The starting design is a 73-residue minibinder against a ubiquitin-hydrolase Zn-finger-containing protein from Actinomycetes. All structures and binding effects here are computed, and none has been tested in the lab.

Target: MRPTRRSVMHRLMRPQDLQPQGCEHLLGAPGPEQEPPADGDDPDDLTYCRDCWADGREVWAHLRKCLQCGHVACCDSSPRRHSDAHFKASGHPVMRSVEPGEHWRWCFVDREVG

Starting binder: QEIEVEISEEEFEEIMYENNIEYDDYSFKMDKSYYDSEGNLNILFQFELKDGRPYLLDIKIPKDVVRYSIIPI

A model of the two together, with the target as the first chain:
């Protein structure tokens, strides 16, 4: 009889038991109905990194939107990492993924997903 | 109705391999759960690699199929 195998995660969950949690920045960020519009000419356009475009570049992996000002910028796996650069320039703490099927947010200040 | 989700170390290694992420070690940071607008349960497992790069393992649980994604921030 061998020792039991280790788990990296073990959760028991009921849908009704979930509660919002997060750091002060995540809890203070606007919900889906209060998000700022995307920046630039088209408030609904989530299809390109504004900073890459301004530099004449069209290469990014995935996109994020700042939940304070709507700035749409490329993720940390992209060559330019403009979402992180936006945080460093603006101090705006929280962004979300704008990729289809993704609903998570990130607080750059606390390095916490929410 | 309760939903039980468990990831073994072997499963985690396989997921990382399938996503082409080589690593020596990782550190768990936190996990959170929510239902998305499509009704899937999502479990967000936040971890870091030894060099401090943060990652998110997103576990999507529709009624019939569990899905996994590794997402760099």

The binder's first strand pairs with the target's V8–M13 strand through backbone hydrogen bonds from I3, I7 and V5, while binder F12 and Y26 close around target V8. Further across the binder's sheet, L44, Q46, P54, L56, I71 and I73 cover a mostly hydrophobic patch formed by target W104, W106 and V113. Below, residues belong to the binder unless marked as the target's, and the baseline is the best design so far.

## Mutant 1

E9→S/F45→V/E48→A/I73→Y is a poorer predicted binder than the starting design. In the baseline, E9 lies against target R6, F45 covers target V8 and M9, E48 forms a salt bridge with target R111, and I73 meets target W104 and W106. Shortening the first three may give up packing and charge pairing, while tyrosine needs more room than isoleucine. The mutant cannot be placed reliably, though, and no single swap can be blamed.

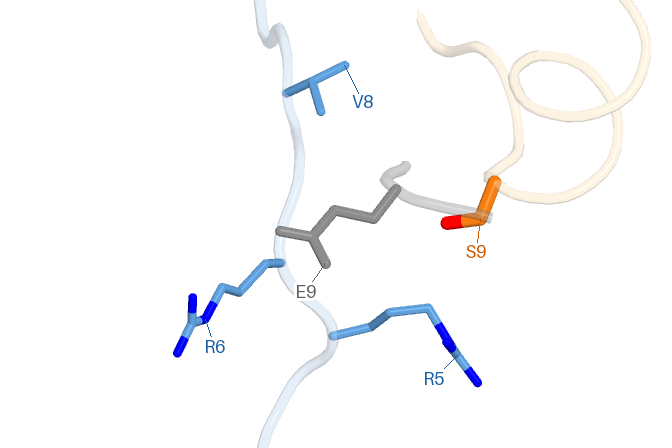
E9→S overlaid on the baseline pose near target R5, R6 and V8, with the old side chain gray, the new one orange and target residues blue. Throughout, dashed lines are the polar contacts of just the one model drawn; the discussion ignores those that don't recur across predictions.

## Mutant 2

E6→D/I73→P underperforms in silico. E6 normally hydrogen-bonds to target S7, and I73 adds a backbone hydrogen bond with target R64 to its tryptophan contacts. Aspartate has a shorter reach, and proline restricts the backbone and removes its amide hydrogen. Either could matter, but the pose is too uncertain to tell.

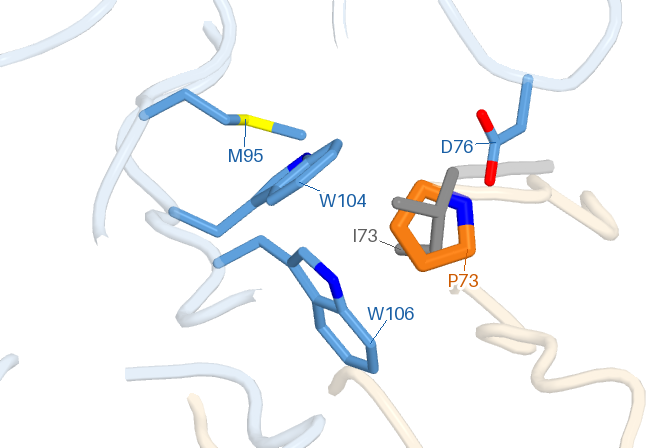
I73→P with target D76, M95, W104 and W106.

## Mutant 3

V5→Y/I7→Q/Y26→D/L56→M is predicted to impair binding, and the model settles on no clear arrangement. V5, I7 and Y26 supply nonpolar surface around target V8 and M9, while L56 rests on target W104 and V113. Placing glutamine and aspartate beside the target's greasy strand is a plausible cost, although the other swaps may contribute.

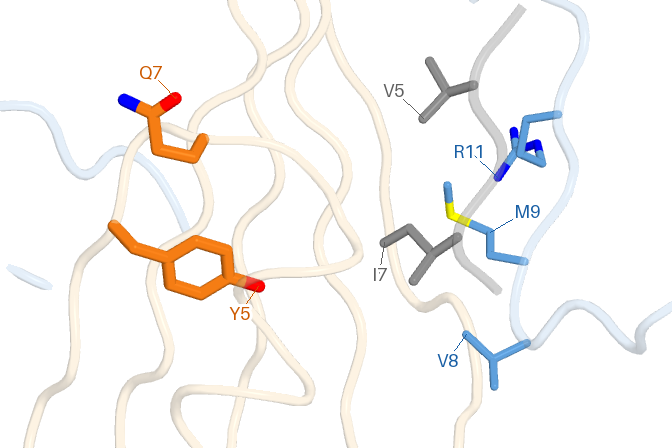
V5→Y/I7→Q overlaid on the baseline pose beside target V8, M9 and R11.

## Mutant 4

I3→Y/E6→D/K32→M/P54→F comes out far ahead in the prediction and becomes the baseline. K32 loses its salt bridge with target E112 and its hydrogen bond to the backbone of target V113, but methionine settles against target W104, V113 and G114. A flexible, uncharged chain seems a natural fit for that surface. F54 keeps proline's contact with target W106 and also reaches target R111. D6 retains the hydrogen bond to target S7 and gains a salt bridge with target R5, while Y3 preserves the backbone pairing with target M13.

Elsewhere, F28 now meets target V8 and M9, and Y34 reaches target E102. The losses include E48's salt bridge with target R111. Better nonpolar coverage may outweigh the lost charge pairs, but the credit belongs to the swaps as a set.

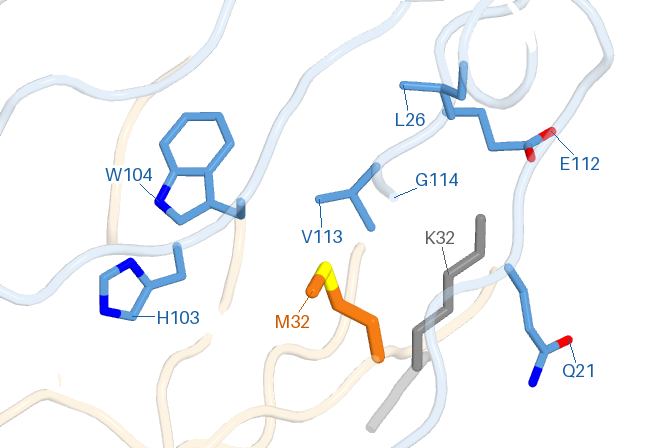
K32→M among target H103, W104, E112, V113 and G114.

## Mutant 5

With F12→M, the design is expected to be a much weaker binder. F12 extends from the helix to target V8, and its replacement leaves no dependable pose. Methionine is also hydrophobic, so the ring's shape and rigidity probably matter, whether for that contact or for the binder's own fold.

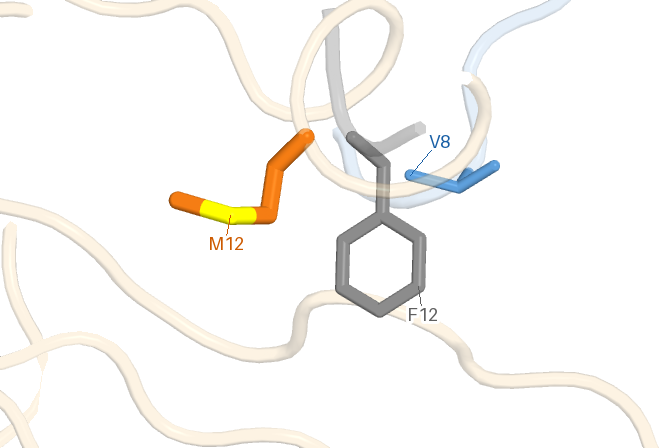
F12→M overlaid on the baseline pose next to target V8.

## Mutant 6

V5→I comes out behind in the prediction. Isoleucine keeps the backbone pairing with target R11 and adds a side-chain contact with target M9. The contacts don't explain the decline, a reminder that touching more of the target is not automatically a gain.

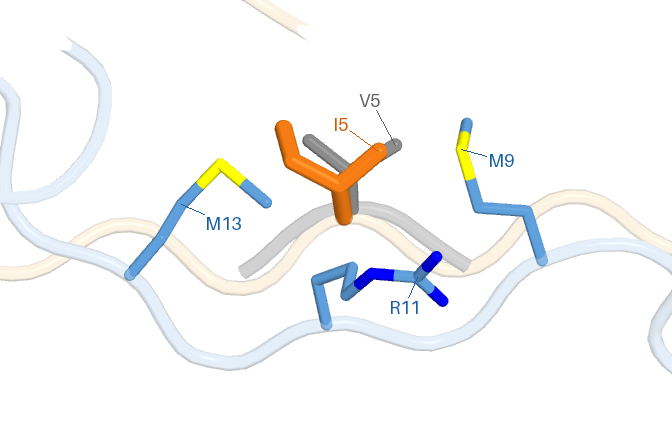
V5→I beside target M9, R11 and M13.

## Mutant 7

S33→I gives a poorer predicted binder. Serine touches target L18, and isoleucine extends this to target M13 and D17. Elsewhere, Y34 gains a hydrogen bond to the backbone of target G101. Nonpolar bulk beside the target's charged D17 might offset these additions, but that is only a guess.

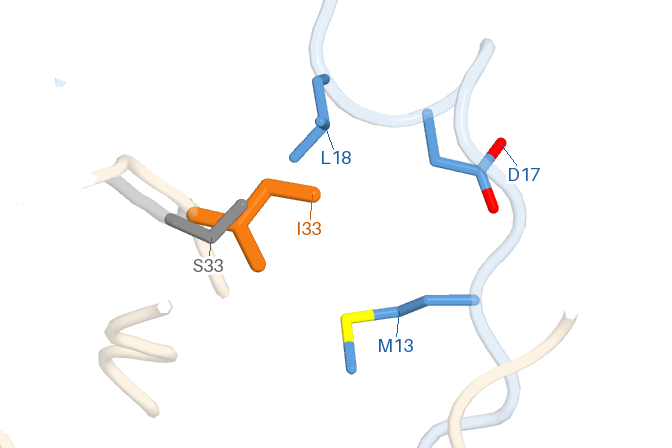
S33→I with target M13, D17 and L18.

## Mutant 8

L56→I underperforms by a wide margin in silico. Leucine spans target W104 and V113, whereas isoleucine reaches only the tryptophan, and Y34 also loses touch with target E102. The two side chains are the same size, but isoleucine branches nearer the backbone. This spot appears to need leucine's bulk farther out.

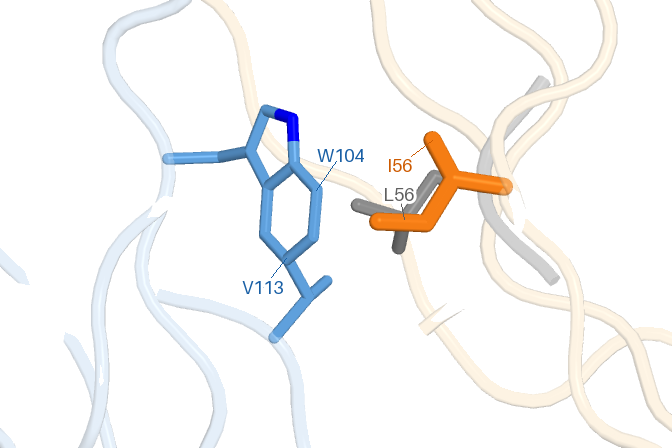
L56→I against target W104 and V113.

## Mutant 9

Y26→E/D31→K/M32→I/F45→I is predicted to impair binding severely, with no trustworthy placement on the target. The swaps remove Y26's ring from target V8 and F45's from target M9 and R11, and reshape the side chain facing target W104. D31's salt bridge with target R11 would also give way to like charges side by side. Any of these could hurt.

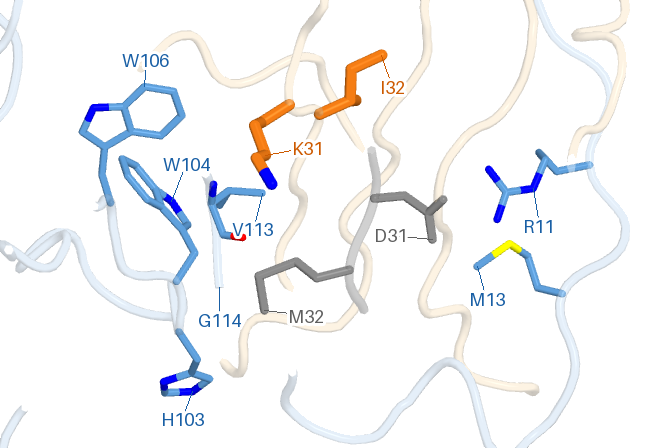
D31→K/M32→I overlaid on the baseline pose near target R11, M13, W104 and V113.

## Mutant 10

I7→Y/D31→Y/I71→M/I73→Q falls far behind in the prediction. In the baseline, I7 fits against target V8 and M9, D31 pairs with target R11, and I71 and I73 touch target W104 and W106, respectively. Crowding at the paired strand, a lost charge and a more polar tail are all candidates, but the new contacts cannot be read from so uncertain a model.

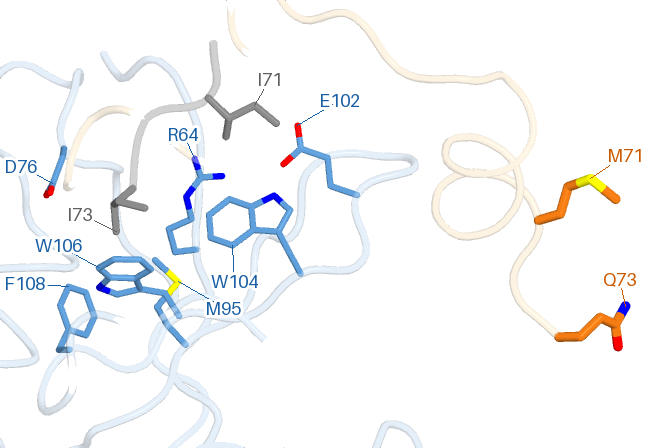
I71→M/I73→Q overlaid on the baseline pose near target R64, D76, W104 and W106.

## Mutant 11

M32→I alone makes a much poorer predicted binder, again without a well-defined pose. Methionine's long, unbranched chain lies along target W104, V113 and G114, a path that the shorter, branched isoleucine probably cannot follow. Being hydrophobic is evidently not enough here. This swap could account for mutant 9's result, though that does not clear the others in it.

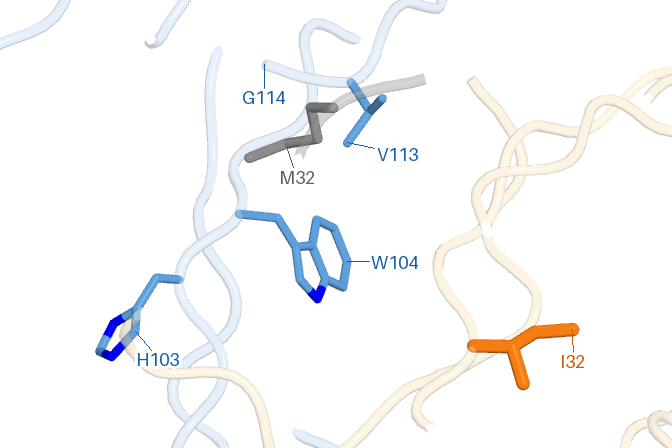
M32→I overlaid on the baseline pose with target H103, W104, V113 and G114.

## Mutant 12

The E10→L mutant is expected to be a far weaker binder, and its position on the target is unresolved. E10 sits in the helix with no consistent target partner, so the contacts offer no explanation. The glutamate may help through overall charge, since the target's N-terminal stretch is rich in arginine.

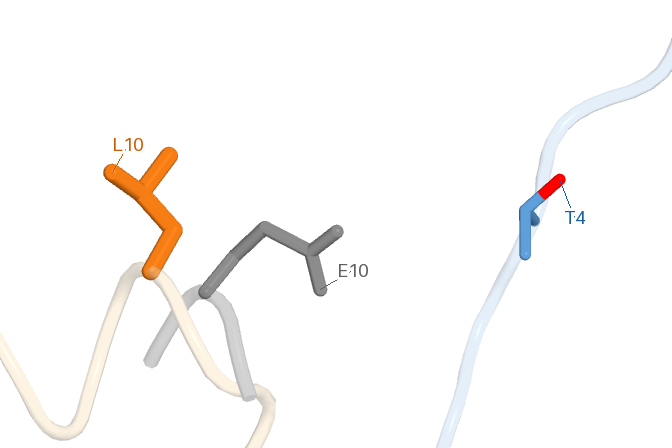
E10→L overlaid on the baseline pose near target T4.

## Mutant 13

V5→I/Y35→L underperforms the baseline in silico. Position 5 keeps its backbone bond with target R11, and position 35 only grazes target H103 with either side chain. At the tail, I73 picks up target W104 while P72 loses target C75. These small shifts give no clear cause, and since V5→I already trails alone, the effect of Y35→L is unknown.

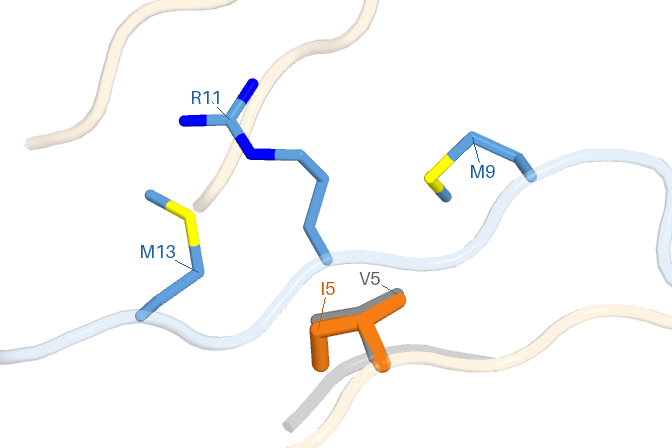
V5→I with target M9, R11 and M13.

## Mutant 14

E9→Y is predicted to impair binding sharply. Tyrosine still lies against target R6 and keeps the backbone hydrogen bond, but the salt bridge to that arginine and the contact with target V8 disappear. The likely lesson is that a ring cannot stand in for negative charge beside this basic loop.

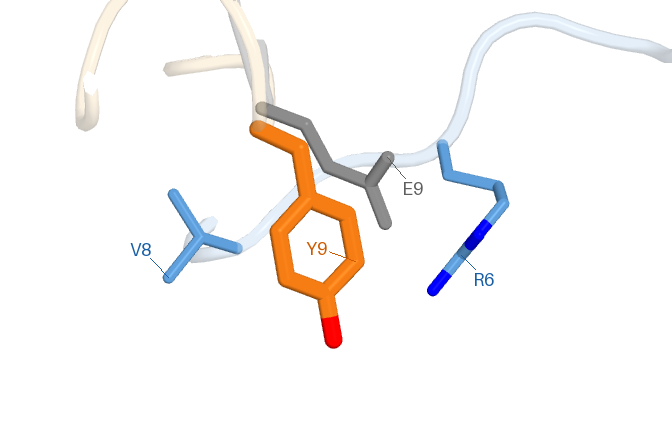
E9→Y next to target R6 and V8.

## Mutant 15

Y34→F comes out far behind in the prediction and yields no reliable complex. Y34 lies against target E102 and H103, and the swap removes only its hydroxyl. That group may suit the polar loop, but it has no identified hydrogen bond to the target in the baseline, so the size of the drop is unexplained.

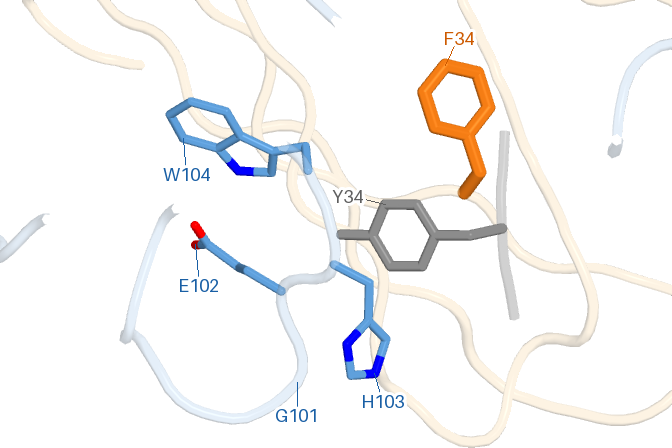
Y34→F overlaid on the baseline pose beside target G101, E102, H103 and W104.

## Mutant 16

P62→D strongly outperforms in silico and is carried forward as the baseline. Neither residue makes a lasting contact with the target. Elsewhere, E2 gains contact with target L12, E4 stops leaning on target H10, and I73 loses its backbone bond to target R64. None of this explains so large a gain. Replacing proline may relax the fourth strand, or the extra negative charge may help at a distance.

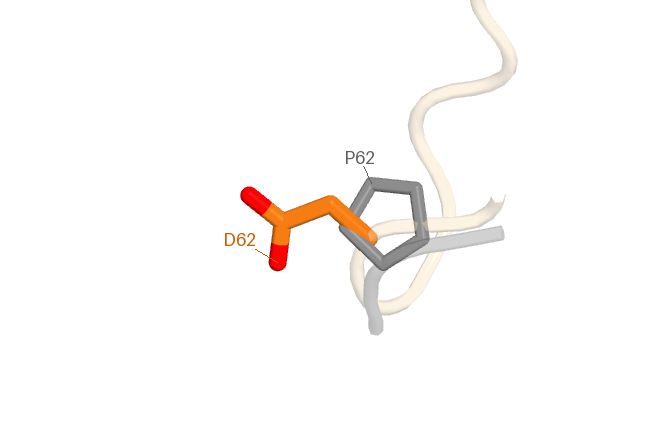
P62→D, with no target residue near enough to be drawn.

## Mutant 17

V5→I/M30→N is a better predicted binder, and both swaps join the baseline. I5 keeps the backbone pairing with target R11. Where M30 rests on target E112, asparagine only brushes target R111, E112 and V113. S33 gains a hydrogen bond to the backbone of target L18, while E2 loses target L12 and E9 loses its salt bridge to target R6, so that bridge is apparently dispensable here.

Given the earlier results for V5→I, it is tempting to credit M30→N, which puts a polar group near charged residues. However, it is never tested alone, and the background now includes D62.

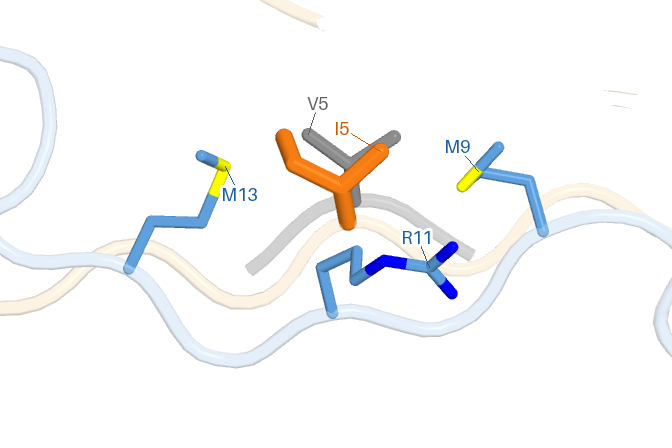
V5→I alongside target M9, R11 and M13.

## The final design and what the target favors

Mutant 17 is the best overall and is expected to be a much stronger binder than the starting design, with a confidently modeled interface. It carries I3→Y/V5→I/E6→D/M30→N/K32→M/P54→F/P62→D.

Final binder: QEYEIDISEEEFEEIMYENNIEYDDYSFKNDMSYYDSEGNLNILFQFELKDGRFYLLDIKIDKDVVRYSIIPI

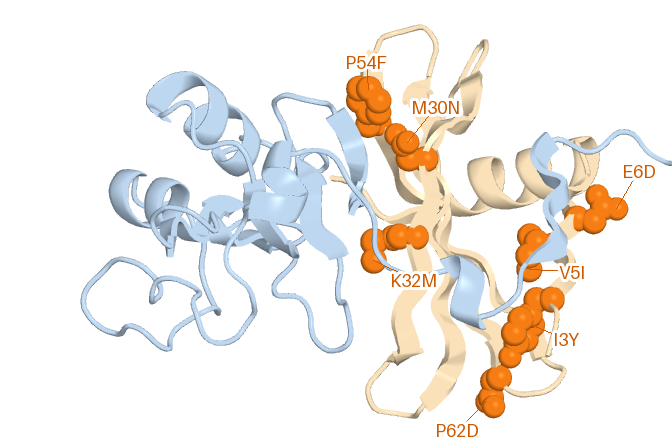
The final complex, with the target pale blue, the binder pale orange and side chains that differ from the start as orange spheres.

The predictions favor a binder that holds two surfaces. One is the target's V8–M13 strand, paired through the backbone at binder positions 3, 5 and 7, with I7 and the aromatic F12, Y26, F28 and F45 gathered around target V8 and M9. Acidic side chains suit the loop just before it, where D6 and E11 pair with target R5 and E9 lies against target R6.

The other is the patch around target W104, W106 and V113, where the models prefer particular hydrophobic shapes: unbranched methionine at 32 and leucine at 56. L44, F54, I71 and I73 complete the cover, and Q46 hydrogen-bonds to the target backbone, though their separate contributions are untested. At the polar rim, tyrosine is favored at 34.

The swaps to avoid, by these predictions, include several that look conservative: isoleucine at 32 or 56, methionine at 12 and phenylalanine at 34. Bulky, less polar replacements for E9, E10 or S33 also fare poorly. Positions without steady target contact deserve attention too, since the models strongly favor glutamate over leucine at 10 and aspartate over proline at 62.